Substitutions in a minibinder against a Lactobacillus HicB family antitoxin

The target was a type II toxin-antitoxin system HicB family antitoxin from Lactobacillus: MIGWMVAYIIMKNYPVIAKEYDDDGHYFVVTSPNVQGMVVEGDTLDEAIEEASYDIADWFEVKGKIENAVDPSDWYLEDDEKLAYVPVNLINFYKKYGEAEEQ

The starting design was a 64-residue minibinder: NLTPEQKEVLELIKKNKRTMAKLGFDEKYVDRNFERAKRLLAKSATRARRVAKIQAKLFKKLMQ

The predicted pose of the binder on its target:
């Protein structure tokens, strides 16, 4: 069992809502019903997703637990909203809590 | 040495922090969100304003 296998297992896709804006330049915003208060923006969708990945990881670290991704099939998306997935790197969480969480 | 624009956005960020506390958010998360918003403001008042305005809209819905 090698480092690249561990890194592969530690990533988790987390569903979010993405919305494109053009009211103050062109940008994208990512929010999530499951991370209330998270608002991140980027000049591109990929940038906004990257910022969301850091915020979600930080939220788990603050809470001291990893919450499972909910099933977004029940989400009501407005016409200008899209479902997207954020790859969240949990390595720092497990470095901090990994042994204690399993026990 | 904040510009007048940066000072205006900072007041929105501070208001959001107070609203998050009233809504019962975890104090550590509130503090980290506040520090992230300030770092973004230092880079770009426009980007920080985008975030703060949308955050305020979300909190308004949560308070209903």

All structures and binding effects reported here were predicted by computation, not measured.

The site had two parts. The binder's third helix lay across target strands bearing Tyr21, Tyr27, Val29 and Glu41 and a loop running from Gln36 to Val39. Its second helix and the preceding loop faced a target helix bearing Asp55, Asp58, Trp59 and Val62. Each design was made from the current lead, initially the starting sequence, and compared with it.

The first design combined D26F, Y29M and L58Y. The original residues touched target Val62, Trp59 and Val39, respectively. The variant's predicted affinity stayed about level with that of the current lead, which was retained. Phe26 and Met29 both reached target Lys63, Met29 still met Trp59, and Tyr58 lay against target Gln36. The substitutions seem to have traded contacts for others of similar value.

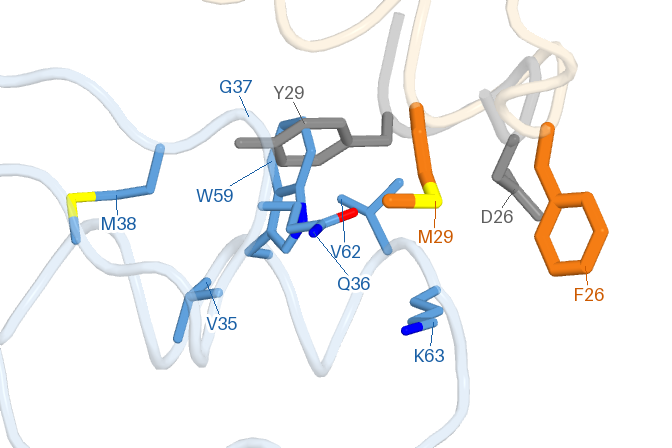
Y29M and D26F near target Trp59, Val62 and Lys63, with old side chains in gray, new ones in orange and target residues in blue. In every panel, a dashed line is a polar contact in that particular model; only those that persist from model to model count as bonds in the text.

R47F replaced a third-helix arginine that formed a salt bridge with target Glu41. The modelled interaction suffered greatly, and the substitution was dropped. Phe47 rested against target Tyr27 and Glu41, while binder Arg50 lost its hydrogen bond to the backbone of target Asp24. A neutral ring probably could not make up for the lost positive charge on this acidic surface.

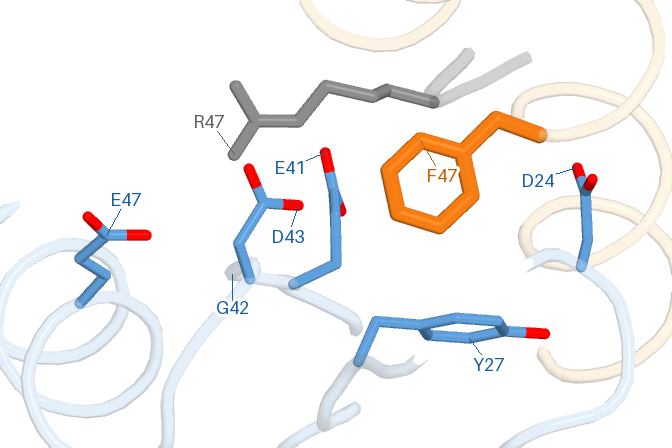
R47F with target Asp24, Tyr27, Glu41 and Asp43.

K28R, R32F and R36Q were introduced together in the second helix. Lys28 touched target Val62, Arg32 paired with Asp58 but lay near the like-charged Lys96, and Arg36 paired with Asp55 and Asp58. With these substitutions, predicted affinity was higher, and the design became the current lead. Arg28 hydrogen bonded to the backbone of target Val62, Phe32 covered Asp58 and Val62, and binder Gln36 hydrogen bonded to Asp55. Added packing and relief of repulsion may have outweighed the lost salt bridges, although no substitution could be credited individually.

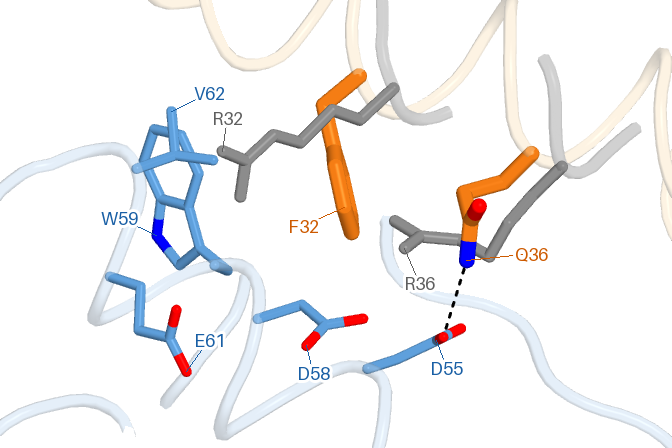
R32F and R36Q with target Asp55, Asp58, Trp59 and Val62.

The next design carried F25V and Q36T. Binder Phe25 sat against target Gln36 and Gly37, and binder Gln36 bonded to target Asp55. The pair left predicted binding roughly unchanged and was not kept. Val25 touched only target Gln36, and Thr36 made no lasting contact. Binder Met20 now reached target Gly37 and binder Tyr29 bonded to Asp55, which may have compensated for the shorter side chains.

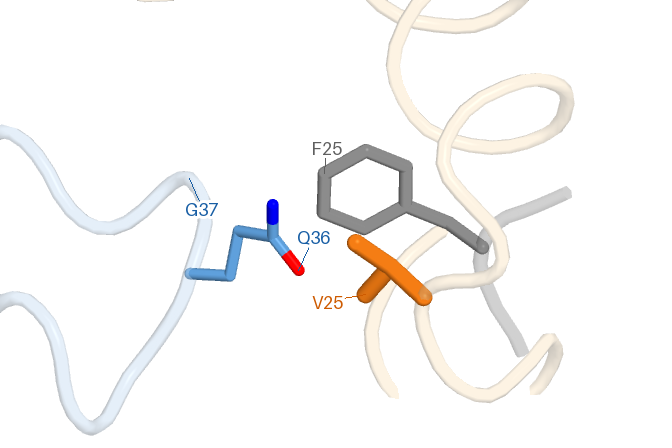
F25V with target Gln36 and Gly37.

D26Y and T46K altered two peripheral residues, which only grazed target Trp59 and Asp24, respectively. The variant's predicted affinity fell below that of the current lead. Tyr26 found no stable partner, and Lys46 lay against target Asp24 without forming a salt bridge, while binder Arg50 stopped packing there. The lysine may have displaced a more useful neighbor, but its effect was not separated from that of D26Y.

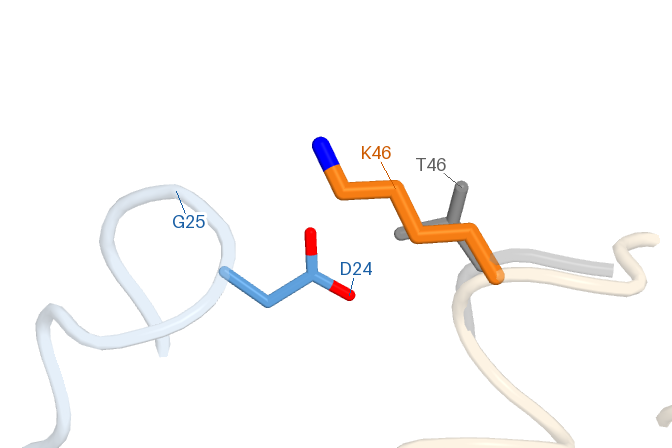
T46K with target Asp24 and Gly25.

Y29H, R47E and V51M spanned both parts of the site. Tyr29 touched target Val35 and Trp59 and bonded to the Met38 backbone, Arg47 paired with target Glu41 and Glu47, and Val51 sat on Val39 and Glu41. The predicted interaction suffered severely, and the design was discarded. The complex could not be modelled reliably, so no new contacts were assigned. Repulsion between the introduced glutamate and the target's acids was a plausible contributor.

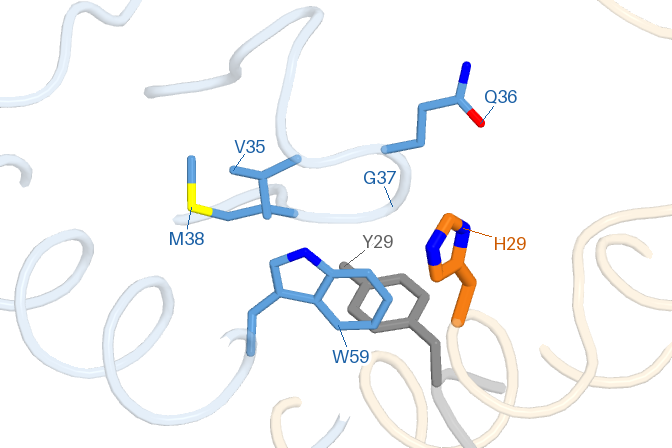
Y29H with target Val35, Met38 and Trp59.

I54L exchanged one isomer for another at a third-helix position nestled against target Tyr21, Val29 and Val39. Once leucine was in place, predicted affinity was far lower, and isoleucine was retained. Leu54 reached only Val39, the binder shifted, and binder Tyr29 and Arg50 lost their hydrogen bonds to the target backbone. Side-chain shape, beyond hydrophobicity alone, appeared to matter on this patch.

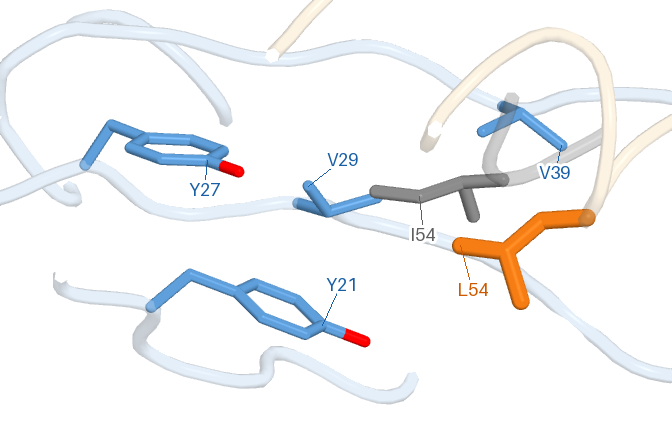
I54L with target Tyr21, Val29 and Val39.

R47Y and R50W placed aromatic rings at two arginine positions. Arg47 paired with target Glu41 and Glu47, while Arg50 paired with Glu41 and Asp43 and bonded to the Asp24 backbone. The combination greatly worsened predicted binding and was rejected. No dependable binding mode emerged. As with R47F, bulky neutral rings were probably poor partners for the clustered carboxylates.

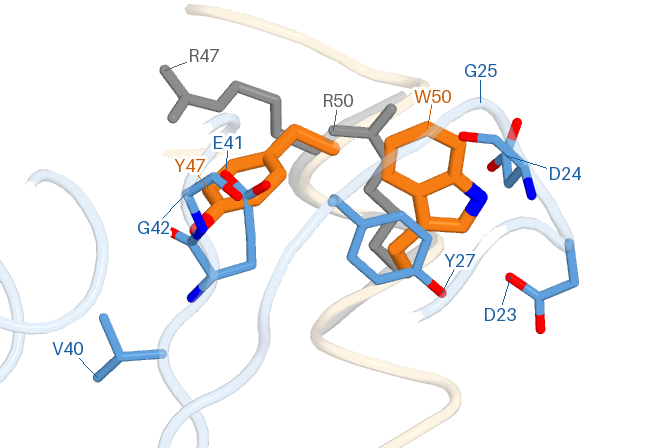
R50W and R47Y with target Asp24, Tyr27 and Glu41, the variant laid onto the earlier design's pose.

V51T introduced a hydroxyl where the binder's valine met target Val39 and Glu41. The variant's computed affinity dropped below that of the current lead. Thr51 kept those contacts and added target Val29, but the binder moved, losing hydrogen bonds from Tyr29 to target Met38 and from its Gln36 to target Asp55. Since threonine and valine are similar in size, the likely cost was a polar group set against the target's valines.

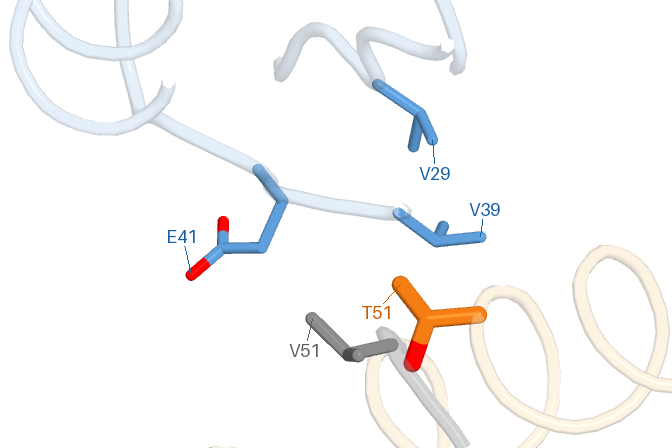
V51T with target Val29, Val39 and Glu41.

Y29S, R47I and R50K changed the tyrosine beside target Trp59 and both arginines paired with target Glu41. The modelled interaction suffered heavily, and none of the substitutions was kept. The binder's placement was too uncertain to interpret. Lysine preserved the charge at position 50, but this apparently could not offset the combined loss of a ring and the arginines' guanidinium groups.

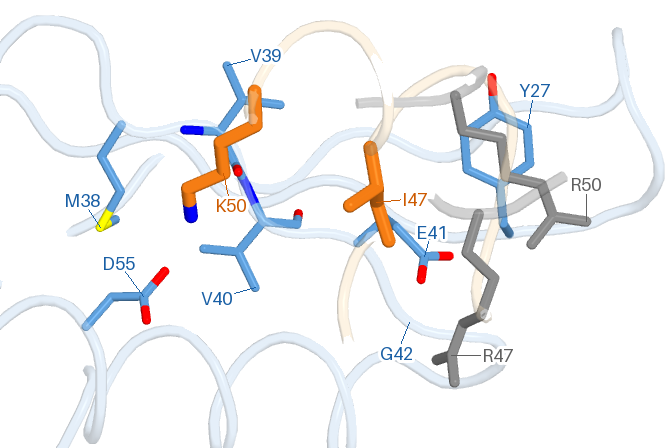
R50K and R47I with target Tyr27, Val39 and Glu41, the variant laid onto the earlier design's pose.

Another design combined D26A, I54L and F59N. Asp26 brushed target Trp59, Ile54 sat on Tyr21, Val29 and Val39, and Phe59 covered Gly37. With this set, predicted affinity was much lower, leaving the current lead in place. Ala26 and Asn59 had no persistent contacts, Leu54 again touched only target Val39, and the binder shifted. I54L alone had caused a large decline, so the cost of the other two remained unclear.

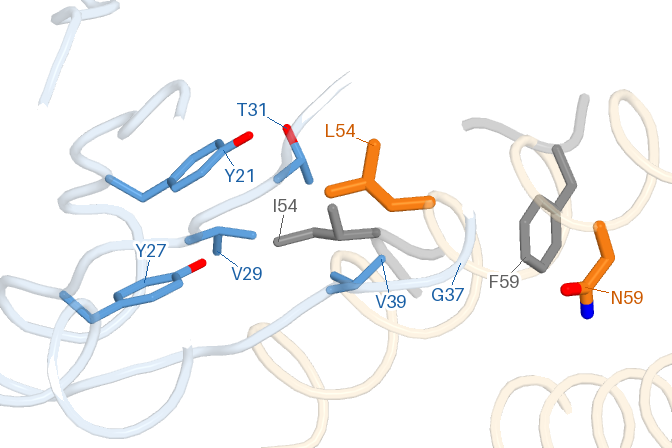
I54L and F59N with target Tyr21, Val29, Gly37 and Val39.

F25W and V51I enlarged two hydrophobic residues. Phe25 touched target Gln36 and Gly37, and Val51 touched Val39 and Glu41. The pair sharply reduced predicted binding and was set aside. Both new residues kept the earlier contacts, and Ile51 also reached target Val40. Crowding was possible, but the contacts did not explain the loss.

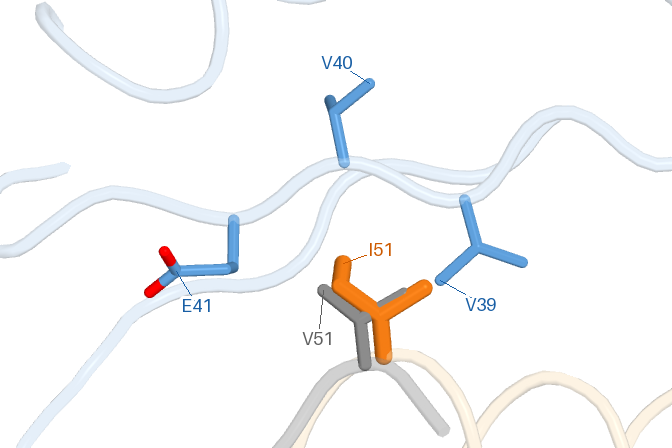
V51I with target Val39, Val40 and Glu41.

N33I replaced a second-helix asparagine that had no consistent contact with the target. The variant's predicted affinity rose, making it the current lead. Ile33 only skimmed target Gly37 and Met38, but binder Tyr29 gained packing and a backbone hydrogen bond with target Gln36. The benefit may have been indirect, with a hydrophobic, more helix-compatible residue steadying the nearby tyrosine.

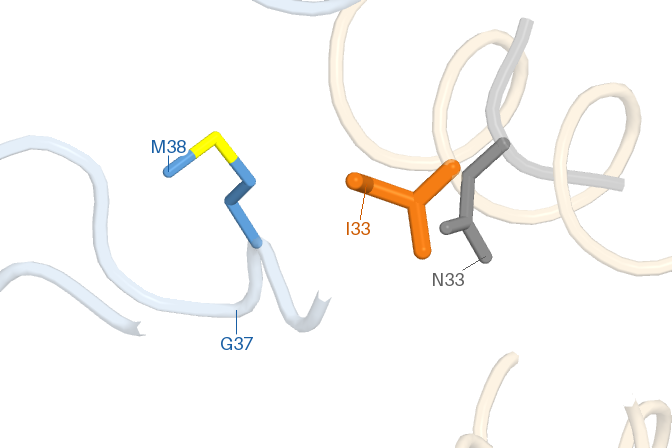
N33I with target Gly37 and Met38.

R50Q removed the charge from a residue that paired with target Glu41 and Asp43, bonded to the Asp24 backbone and lay on Tyr27. The predicted interaction suffered, and arginine was retained. The binder shifted, with Gln50 touching target Tyr21 and bonding to Asp23, while binder Phe32 left target Trp59 and Val62. A neutral hydrogen bond probably replaced the salt bridges only in part.

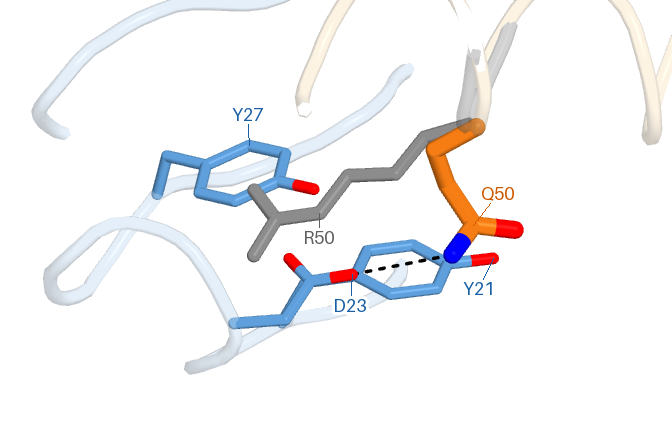
R50Q with target Tyr21, Asp23 and Tyr27, the old binder laid onto the new pose.

R28Y, R49L and K61E changed three basic residues. In the current lead, Arg28 touched target Trp59, and Arg49 and Lys61 formed salt bridges with target Asp24 and Glu78, respectively. Once these substitutions were present, predicted affinity was far lower, and they were dropped. Tyr28 still met Trp59, but Leu49 and Glu61 no longer engaged the target. The lost salt bridges and reduced positive charge, facing an acidic target, were the likely causes.

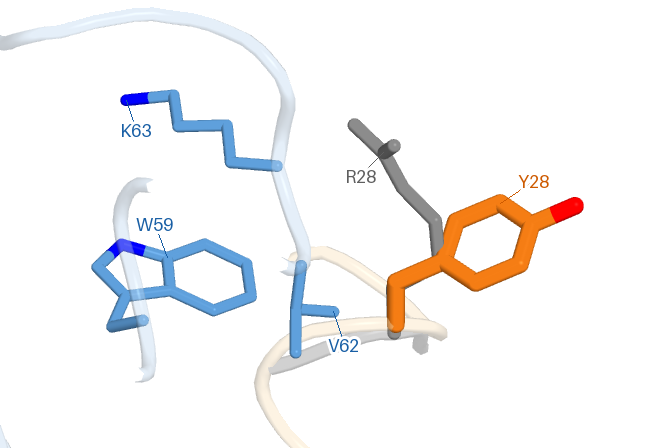
R28Y with target Trp59, Val62 and Lys63.

Y29W was paired with K53E. Tyr29 lay against target Gln36 and Trp59 and bonded to the backbones of Gln36 and Met38, whereas Lys53 made no steady contact. The pair improved predicted binding, and this design became the current lead. The binder shifted, and Trp29 packed among target Val35, Met38, Asp55, Asp58 and Trp59 while bonding to the Gln36 backbone. Binder Arg28 also bonded to the backbone of target Val62. Glu53 stayed clear of the target, so the larger ring bridging the target's loop and helix was the more plausible source of the gain, though it was not tested alone.

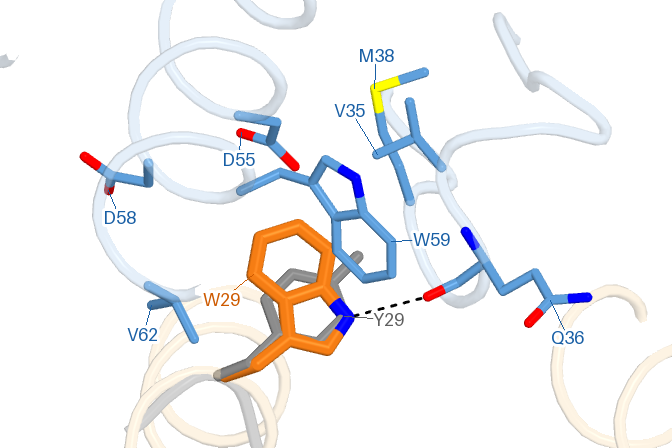
Y29W with target Val35, Gln36, Met38, Asp55, Asp58 and Trp59, the old binder laid onto the new pose.

R28K and W29Y restored two starting residues. Arg28 bonded to the backbone of target Val62, despite lying near Lys96, and Trp29 spanned the target's loop and helix. The variant's predicted affinity sank far below that of the current lead. Lys28 lost contact with the target, and Tyr29 touched only Trp59 and Val62. Because Glu53 was still present, the result supported the value of Arg28 and Trp29 together without apportioning it.

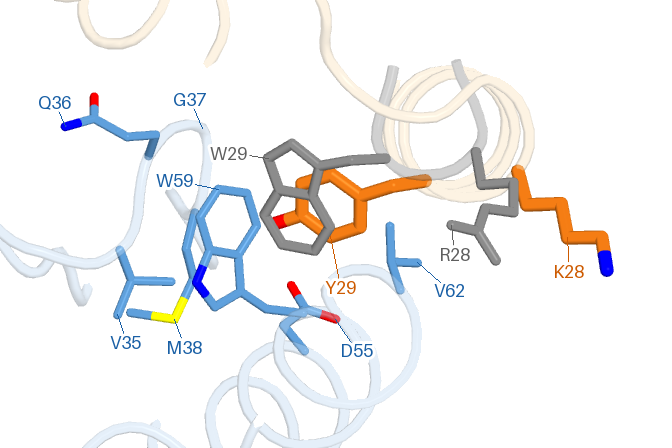
W29Y and R28K with target Gln36, Met38, Trp59 and Val62.

The best design overall carried K28R, Y29W, R32F, N33I, R36Q and K53E. It was predicted to bind far better than the starting design, and its interface was modelled with confidence.

Its sequence was: NLTPEQKEVLELIKKNKRTMAKLGFDERWVDFIFEQAKRLLAKSATRARRVAEIQAKLFKKLMQ

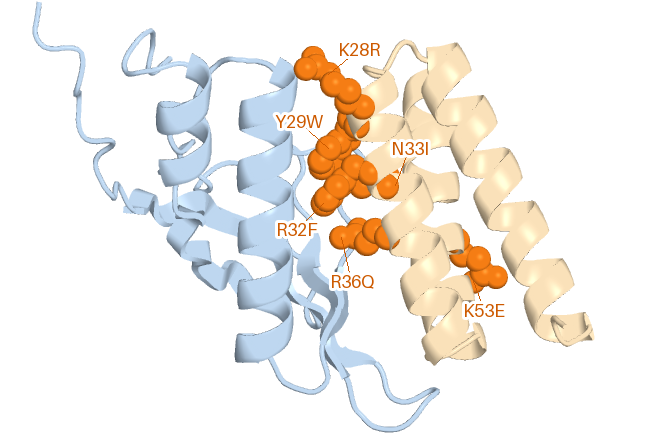
The final complex, with the target in pale blue, the binder in pale orange and side chains that differ from the start as orange spheres.

Against the target's acidic patch of Asp23, Asp24, Glu41 and Asp43, the predictions favored arginine at binder positions 47 and 50. Over target Val39 they favored the compact, branched Val51 and Ile54. Between the target's loop and helix they favored a large aromatic residue, Trp29, in combination with Arg28 bonding to the target backbone, Phe32 covering Asp55 and Asp58, and a hydrophobic Ile33. Binder positions 25 and 36 tolerated smaller side chains in the one design that shortened them.

The predictions argued against neutralizing Arg47 or Arg50, adding polarity at position 51 and using leucine at position 54. On the weaker evidence of combined substitutions, they also disfavored reversing the charge at position 47, enlarging positions 25 and 51 together, and removing the positive charges at positions 28, 49 and 61 together.